The target is an inorganic diphosphatase from Myxococcota.

Target sequence: MDRRVEVVVEVPRFSPVKRGPSGAVEFISPLPAPFNYGSIPGTLAEDGEPRDVLLLGPRLPRGARGSGLVLGVVRFLDAGVPDPKVIAGERLGAFDRAQLEAFFHVYALAKRLAGRRPTRYEGFVAARDFAHIDALRL

Starting binder: MSERLEEIEELREELREEMKREFEENKEELLQELEELDEQEESDDDSPYDEAFERFAERVMERYKPYYKLAKKLDKKEERLKQQ

A model of the two together, with the target as the first chain:
């Protein structure tokens, strides 16, 4: 089952800065990411905000609306708490996969150096193989 | 015993601070490369950005290996001290 989602970009690919609605710096990512970071409008994650999503493909400006197929989920552990990351795009090639894994390994290292332990990348699960994808409320 | 365990924790903190400093230096180099690429924008091709990130990630993980080995040695030393 292919599921396409709309994404509002909050942090462009390769940008270290997340800005709030007023344009003010809201959050500085620990490192630039090789994908666009955004959210899926009309959804609710566990924290009451729209579901976060990582959108593969060309760099998009903050505020842009992109779209992609739900490709799968990165399993990530942050200070002992599961923090799954939804991956969207047109496809996940070998290069995209390697780049995503390299990013999350380094990201986990950065968090461990900041005192957040245990923190680690736990792998990628394709959408068809993720048993609880409906629990993500996409 | 307590003094020796405190010494191990002090070494861990020193190791963490050194790794953190080195990580931040590598990150700053990446940010500088990305900024230079933004200024030279010749096309919509992201390949130079991908390559910069790949070099950064490889360098960070390779430079982390000796620190990781030392951290494991400290873990083993602490384990043996707690068994005495």
């Amino acid at each position: 089952m292919d599921r396409r989602v709309e994404v509002v970009v909050e942090v462009p690919r390769f940008s270290p800065v997340k800005r709030g609605p007023s344009g003010a710096v809201e959050f500085i990512s620990p490192l630039p990411a090789p994908f666009n970071y955004g959210s899926i409008p009309g959804t609710l994650a566990e924290d009451g905000e729209p579901r976060d999503v990582l959108l593969l493909g060309p760099r998009l400006p903050r505020g842009a609306r992109g779209s992609g197929l739900v490709l799968g989920v990165v399993r990530f552990l942050d200070a002992g708490v599961p923090d799954p990351k939804v991956i969207a795009g047109e496809r996940l090639g070998a290069f995209d996969r390697a780049q995503l894994e390299a990013f999350f390994h380094v990201y986990a290292l950065a968090k461990r150096l900041a005192g957040r332990r245990p923190t680690r990348y736990e792998g990628f699960v394709a959408a068809r193989d993720f048993a609880h994808i409906d629990a993500l409320r996409l | 015993m307590s003094e020796r365990l405190e010494e191990i924790e002090e070494l861990r903190e020193e190791l963490r601070e050194e790794m953190k400093r080195e990580f931040e230096e590598n990150k700053e180099e990446l940010l500088q490369e990305l900024e230079e690429l933004d200024e030279q924008e010749e096309s919509d091709d992201d390949s130079p950005y991908d390559e910069a990130f790949e070099r950064f990630a490889e360098r960070v993980m390779e430079r982390y290996k000796p620190y990781y080995k030392l951290a494991k040695k400290l873990d083993k030393k602490e384990e043996r001290l707690k068994q005495q």

All structures and binding effects here are predictions from modelled interfaces, not measurements.

Q: Binder F56, in helix 2, rests against target L31 and V106. What does F56L do?

A: It is predicted to diminish binding greatly, and the model cannot place the variant reliably. Leucine is also hydrophobic, but probably too small to replace the ring. The starting design remains the parent, the best design so far.

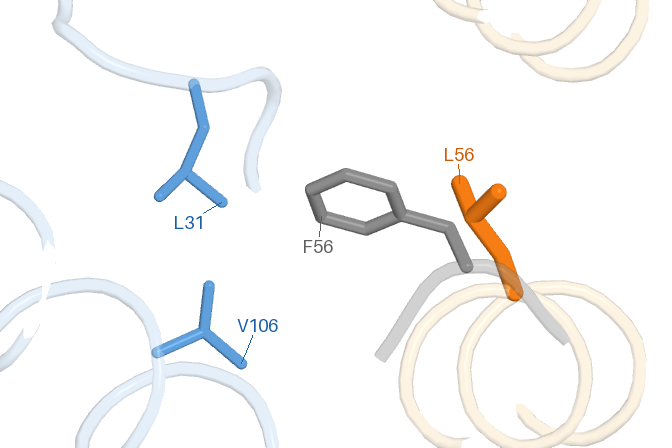
F56L overlaid on the parent's pose near target L31 and V106, with the old side chain gray, the new one orange and target residues blue. Throughout, dashed lines are the polar contacts of just the one model drawn; some don't hold up in repeat predictions, and the text doesn't count them.

Q: Binder Y49, also in helix 2, lies against target F14. How does Y49V fare?

A: Predicted binding is much weaker, with no dependable pose. Valine likely cannot reach F14, and its branching suits a helix poorly.

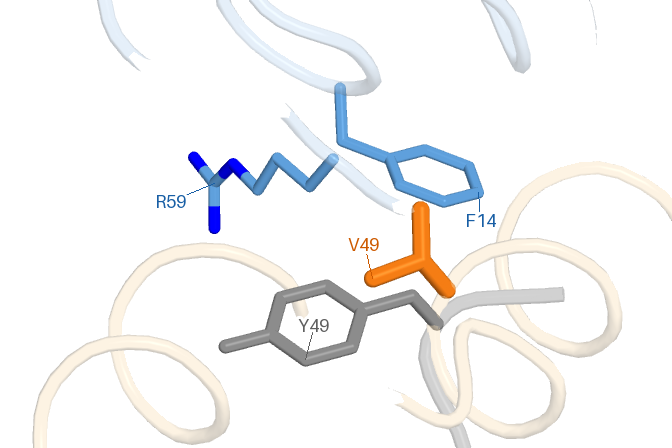
Y49V overlaid on the parent's pose, with target F14 and R59.

Q: In helix 1, binder L31 touches target P16 and P32. What follows from L31G?

A: The mutation is computed to be unfavorable. Glycine makes no lasting contact, although binder R16 gains target L113 and binder F53 gains target F14. Having no side chain probably leaves the prolines uncovered and loosens the helix.

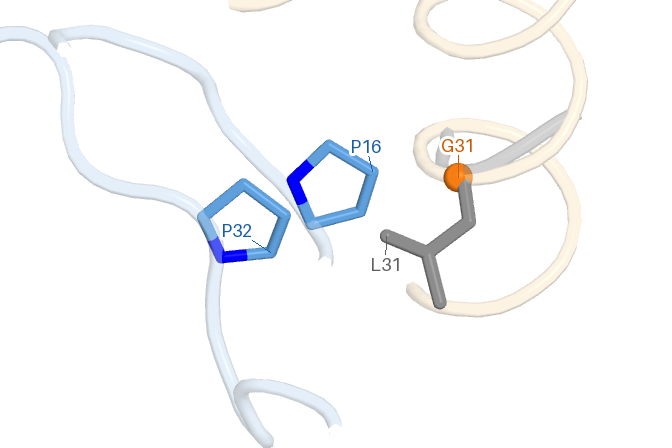
L31G beside target P16 and P32.

Q: Binder K20 grazes target L113, K27 touches target P30 and hydrogen-bonds to its backbone, and D46 forms a salt bridge with target R13. What about K20R+K27I+D46Y?

A: This variant is far less likely to bind, by the model, and has no reliable placement. Neither isoleucine nor tyrosine can reproduce the polar link it replaces, but the mutations' separate effects are unknown.

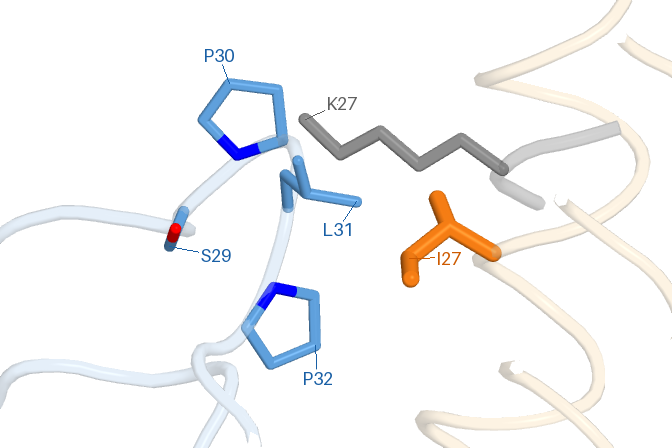
K27I with target S29, P30, L31 and P32.

Q: Binder D38 pairs with target R59, and M61 touches target V106. Binder D50 pairs with target R13, contacts F95 and hydrogen-bonds to Q99. How does D38G+D50T+M61L compare?

A: Predicted binding drops sharply, and the pose is uncertain. Losing acids that face arginines may contribute, as may glycine in a helix, but no single mutation can be blamed.

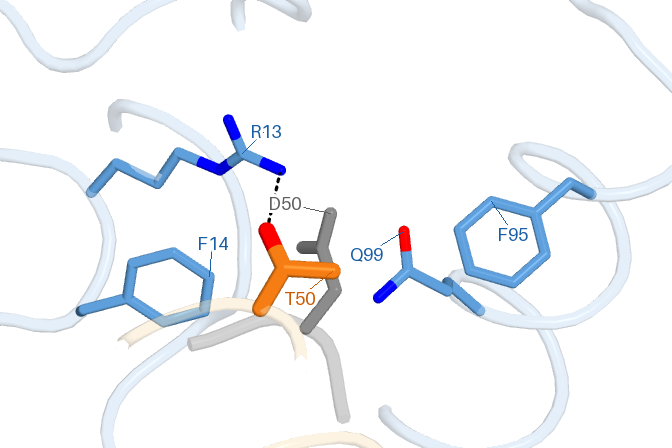
D50T with target R13, F14, F95 and Q99.

Q: Binder M19, in helix 1, leans on target L113. What is the effect of M19I?

A: It is computed to be highly unfavorable, leaving no trustworthy pose. Stiff, branched isoleucine may fail to meet L113 as flexible methionine does.

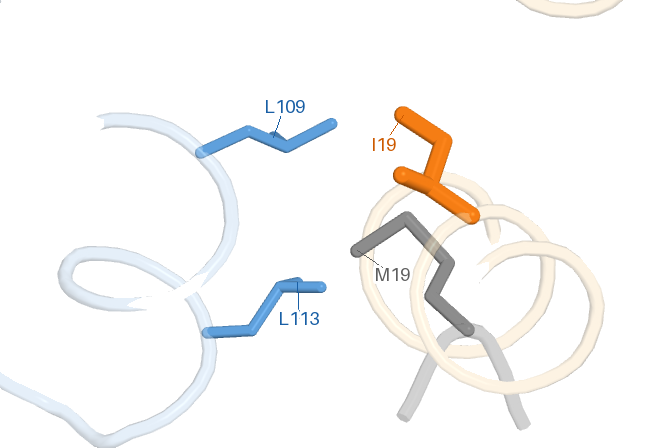
M19I near target L109 and L113.

Q: One turn along, binder F23 sits against V106, A110 and L113 on a target helix. What happens with F23T?

A: Predicted binding is far weaker, and no convincing complex emerges. Small, polar threonine probably leaves this hydrophobic patch unfilled.

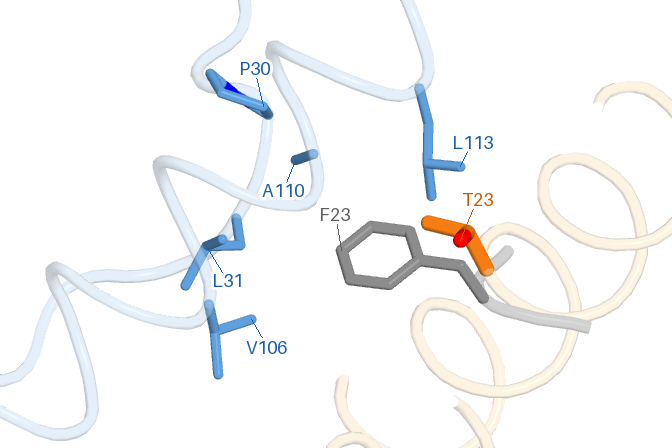
F23T overlaid on the parent's pose, with target V106, A110 and L113.

Q: Binder R16 lies near target R117, another positive charge. What does R16H do?

A: Predicted binding is essentially unchanged, so the parent stays. Histidine touches target L113 and hydrogen-bonds to its backbone and to R117. Meanwhile binder K27 loses its packing against target P30, and binder F53 loses target Q99, so gains and losses may cancel.

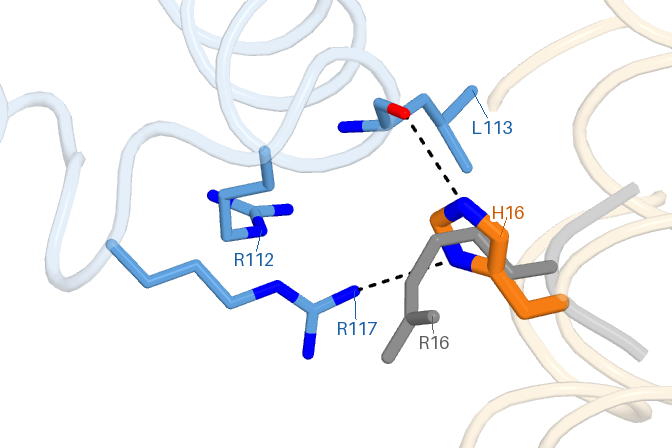
R16H with target R112, L113 and R117.

Q: Binder K27 bonds to target P30, binder L31 covers target P16 and P32, and Y49 meets target F14. How does K27D+L31Q+Y49W fare?

A: By the model, it is much less likely to bind, and its position is unresolved. Aspartate cannot donate lysine's hydrogen bond, and tryptophan may crowd F14, though neither idea is tested alone.

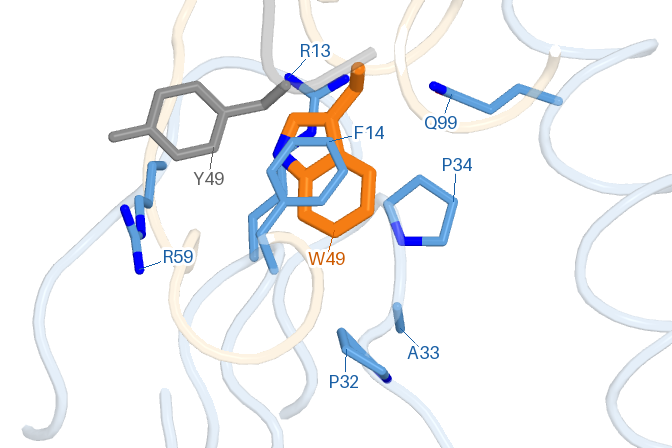
Y49W overlaid on the parent's pose, with target residues including R13, F14 and P34.

Q: Binder F53, in helix 2, contacts target P34, Q99 and F103. What comes of F53W?

A: It is predicted to boost binding, and this variant becomes the parent. Tryptophan keeps P34 and F103, trades Q99 for F14 and A102, and hydrogen-bonds to the backbone of target P32. The larger ring likely fills the site better, while its NH offers a donor that phenylalanine lacks. Elsewhere, binder R16 settles against target L113, clear of R117, and binder D46 meets target F14, while K27 loses its packing against P30.

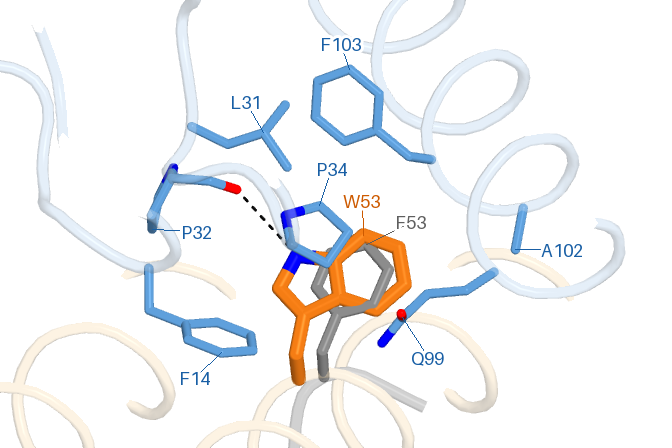
F53W among target F14, P32, P34, A102 and F103.

Q: Binder K20 brushes target L113, K27 still bonds to target P30, and V60 lightly touches target V106 and L109. What does K20L+K27F+V60E do?

A: Against the new parent, predicted binding is much weaker, with no settled pose. A charge beside hydrophobic V106 and L109 is a plausible cost, as is losing the lysine's bond.

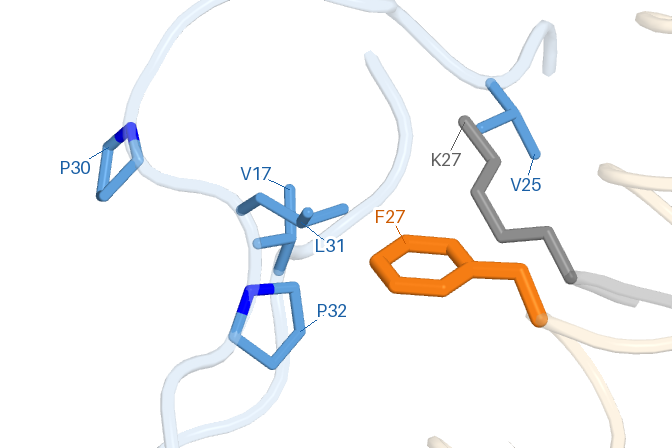
K27F with target V17, P30, L31 and P32.

Q: Binder E9 has no regular target contact, F23 covers the patch around target A110, and D38 pairs with target R59. What about E9I+F23A+D38A?

A: The combination is computed to be strongly unfavorable and cannot be placed with confidence. Losing the F23 ring fits the F23T result, though the missing salt bridge may also matter.

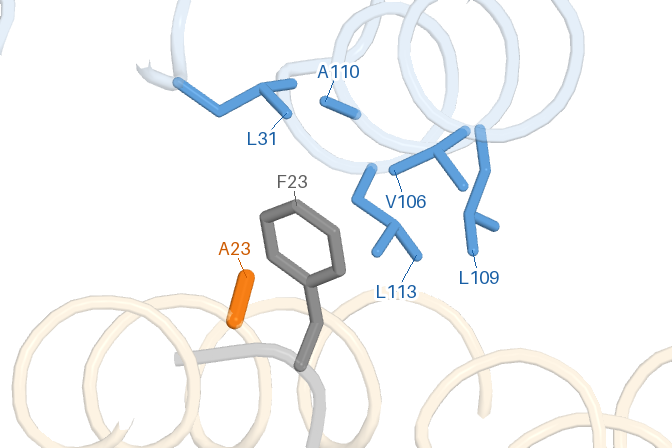
F23A overlaid on the parent's pose, with target V106, L109, A110 and L113.

Q: Binder R16 touches target L113 and bonds to its backbone, F23 lies on the same target helix, and L30 contacts target P32. How does R16L+F23A+L30E compare?

A: It is predicted to diminish binding severely, and the pose is unreliable. F23A is again a suspect, but leucine also forfeits a hydrogen bond, and glutamate brings charge to a nonpolar contact.

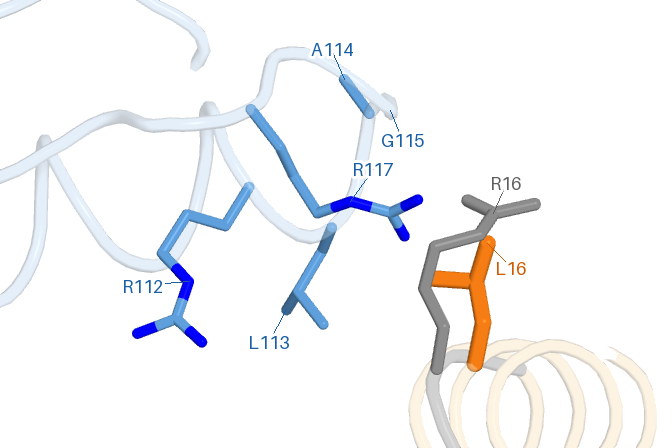
R16L overlaid on the parent's pose, with target R112, L113 and R117.

Q: Binder L34, in helix 1, touches target F14 and P32. What follows from L34F?

A: Predicted binding is far weaker. The ring keeps those contacts and adds target P16, while binder M19 and K27 gain target L109 and I28. However, K27 loses its bond to target P30, binder L31 leaves target P32, W53 leaves target A102, and R16 nears target R117 again. The extra bulk seems to push neighbors out of place.

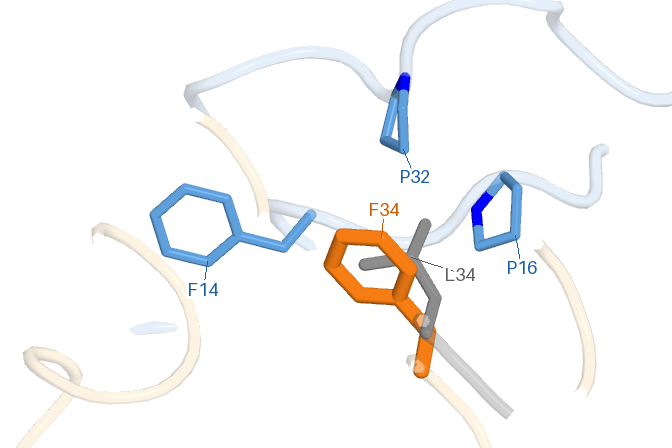
L34F with target F14, P16 and P32.

Q: Binder M19 contacts target L113, K27 bonds to target P30, and Y68 has no consistent target contact. What is the effect of M19R+K27F+Y68R?

A: The variant is less likely to bind, by the model. R19 still touches L113, the new phenylalanine lies against target L31 and P32 without the lysine's bond, and R68 finds no steady partner. Binder R16 loses its packing against L113 and approaches target R117. Charge repulsion and the lost bond could both contribute.

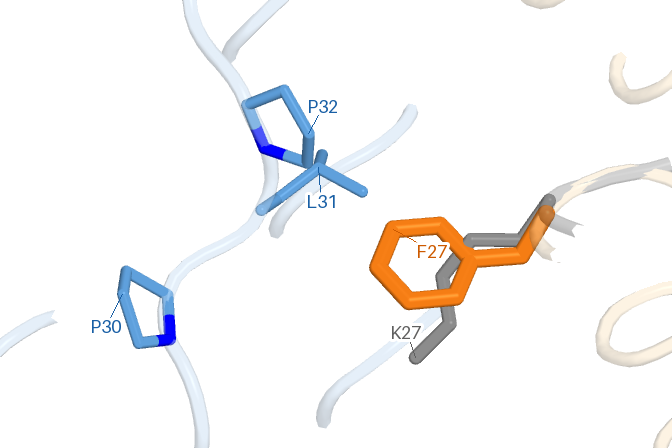
K27F beside target P30, L31 and P32.

Q: Binder R16 bonds to target L113, and M61 touches target H105 and V106. Binder D46 pairs with target R13, touches F14 and bonds to the R59 backbone. How does R16Y+D46E+M61Y fare?

A: It is computed to be very unfavorable, with no credible pose. The tyrosines may be too bulky, or glutamate too long, but no contacts are available to decide.

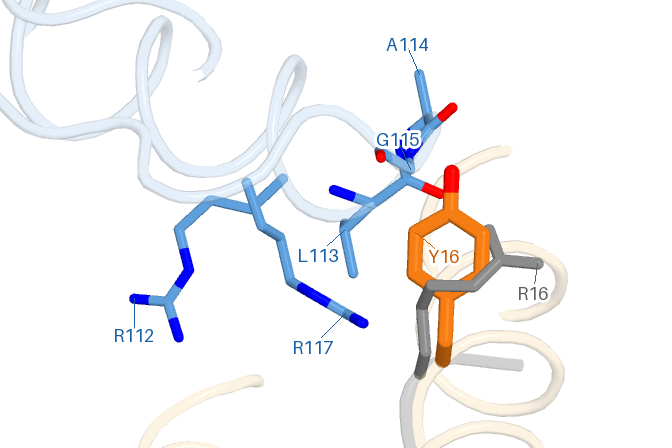
R16Y overlaid on the parent's pose, with target R112, L113 and R117.

Q: Binder E24 has no stable target contact, binder L31 covers target P16 and P32, and D50 links to target R13 and Q99. What does E24L+L31N+D50A do?

A: Predicted binding is stronger, and this variant becomes the parent. L24 meets target I28, as binder K20 and F23 now do, and binder K27 bonds to the backbone of target F27. N31 touches target P16 and K18 and hydrogen-bonds to the V17 backbone, which glycine could not do. A50 only skims target F14 and Q99. The new packing and bonds plausibly outweigh the lost salt bridge, but the credit belongs to the mutations jointly.

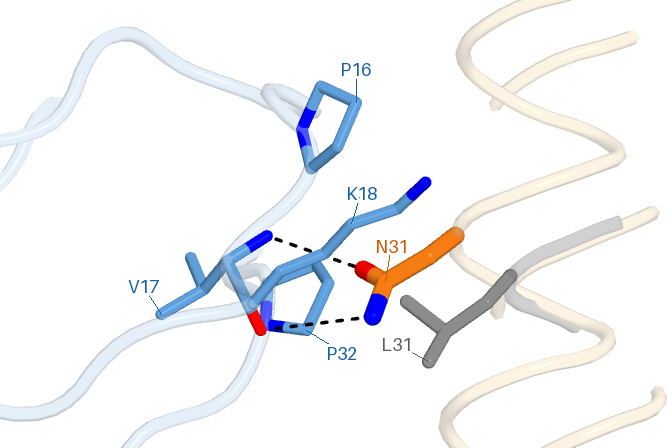
L31N with target P16, V17, K18 and P32.

The best design overall carries E24L+L31N+D50A+F53W. Its interface is modelled with confidence, and its predicted binding is far stronger than the starting design's.

Final binder: MSERLEEIEELREELREEMKREFLENKEELNQELEELDEQEESDDDSPYAEAWERFAERVMERYKPYYKLAKKLDKKEERLKQQ

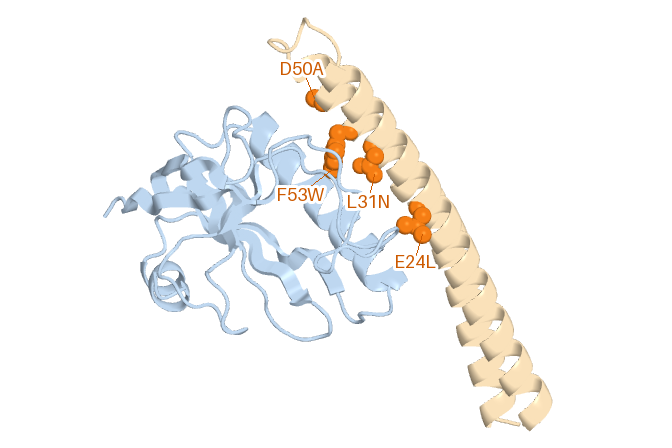
The final complex, with the target pale blue, the binder pale orange and side chains that differ from the start as orange spheres.

The predictions favor a hydrophobic center with large rings in particular places. Binder W53 lies among target F14, P34, A102 and F103 and bonds to the P32 backbone. Binder F23 and F56 cover the target helix around V106, and binder Y49 meets target F14. Flexible M19 suits target L113, and moderately sized L34 fits against target F14, P16 and P32.

Around this center, the favored design places L24 against target I28 and uses hydrogen-bond donors at binder positions 16, 27 and 31 to reach the target's backbone. Binder D38 and D46 face target R59 and R13, and binder E35 pairs with target K18. These acids are not tested singly, and D50 can be given up, at least alongside E24L+L31N.

The predictions argue against shrinking the rings at binder positions 23, 49 and 56, and against isoleucine at 19, glycine at 31 and phenylalanine at 34. Added size appears useful only where there is room, as at 53.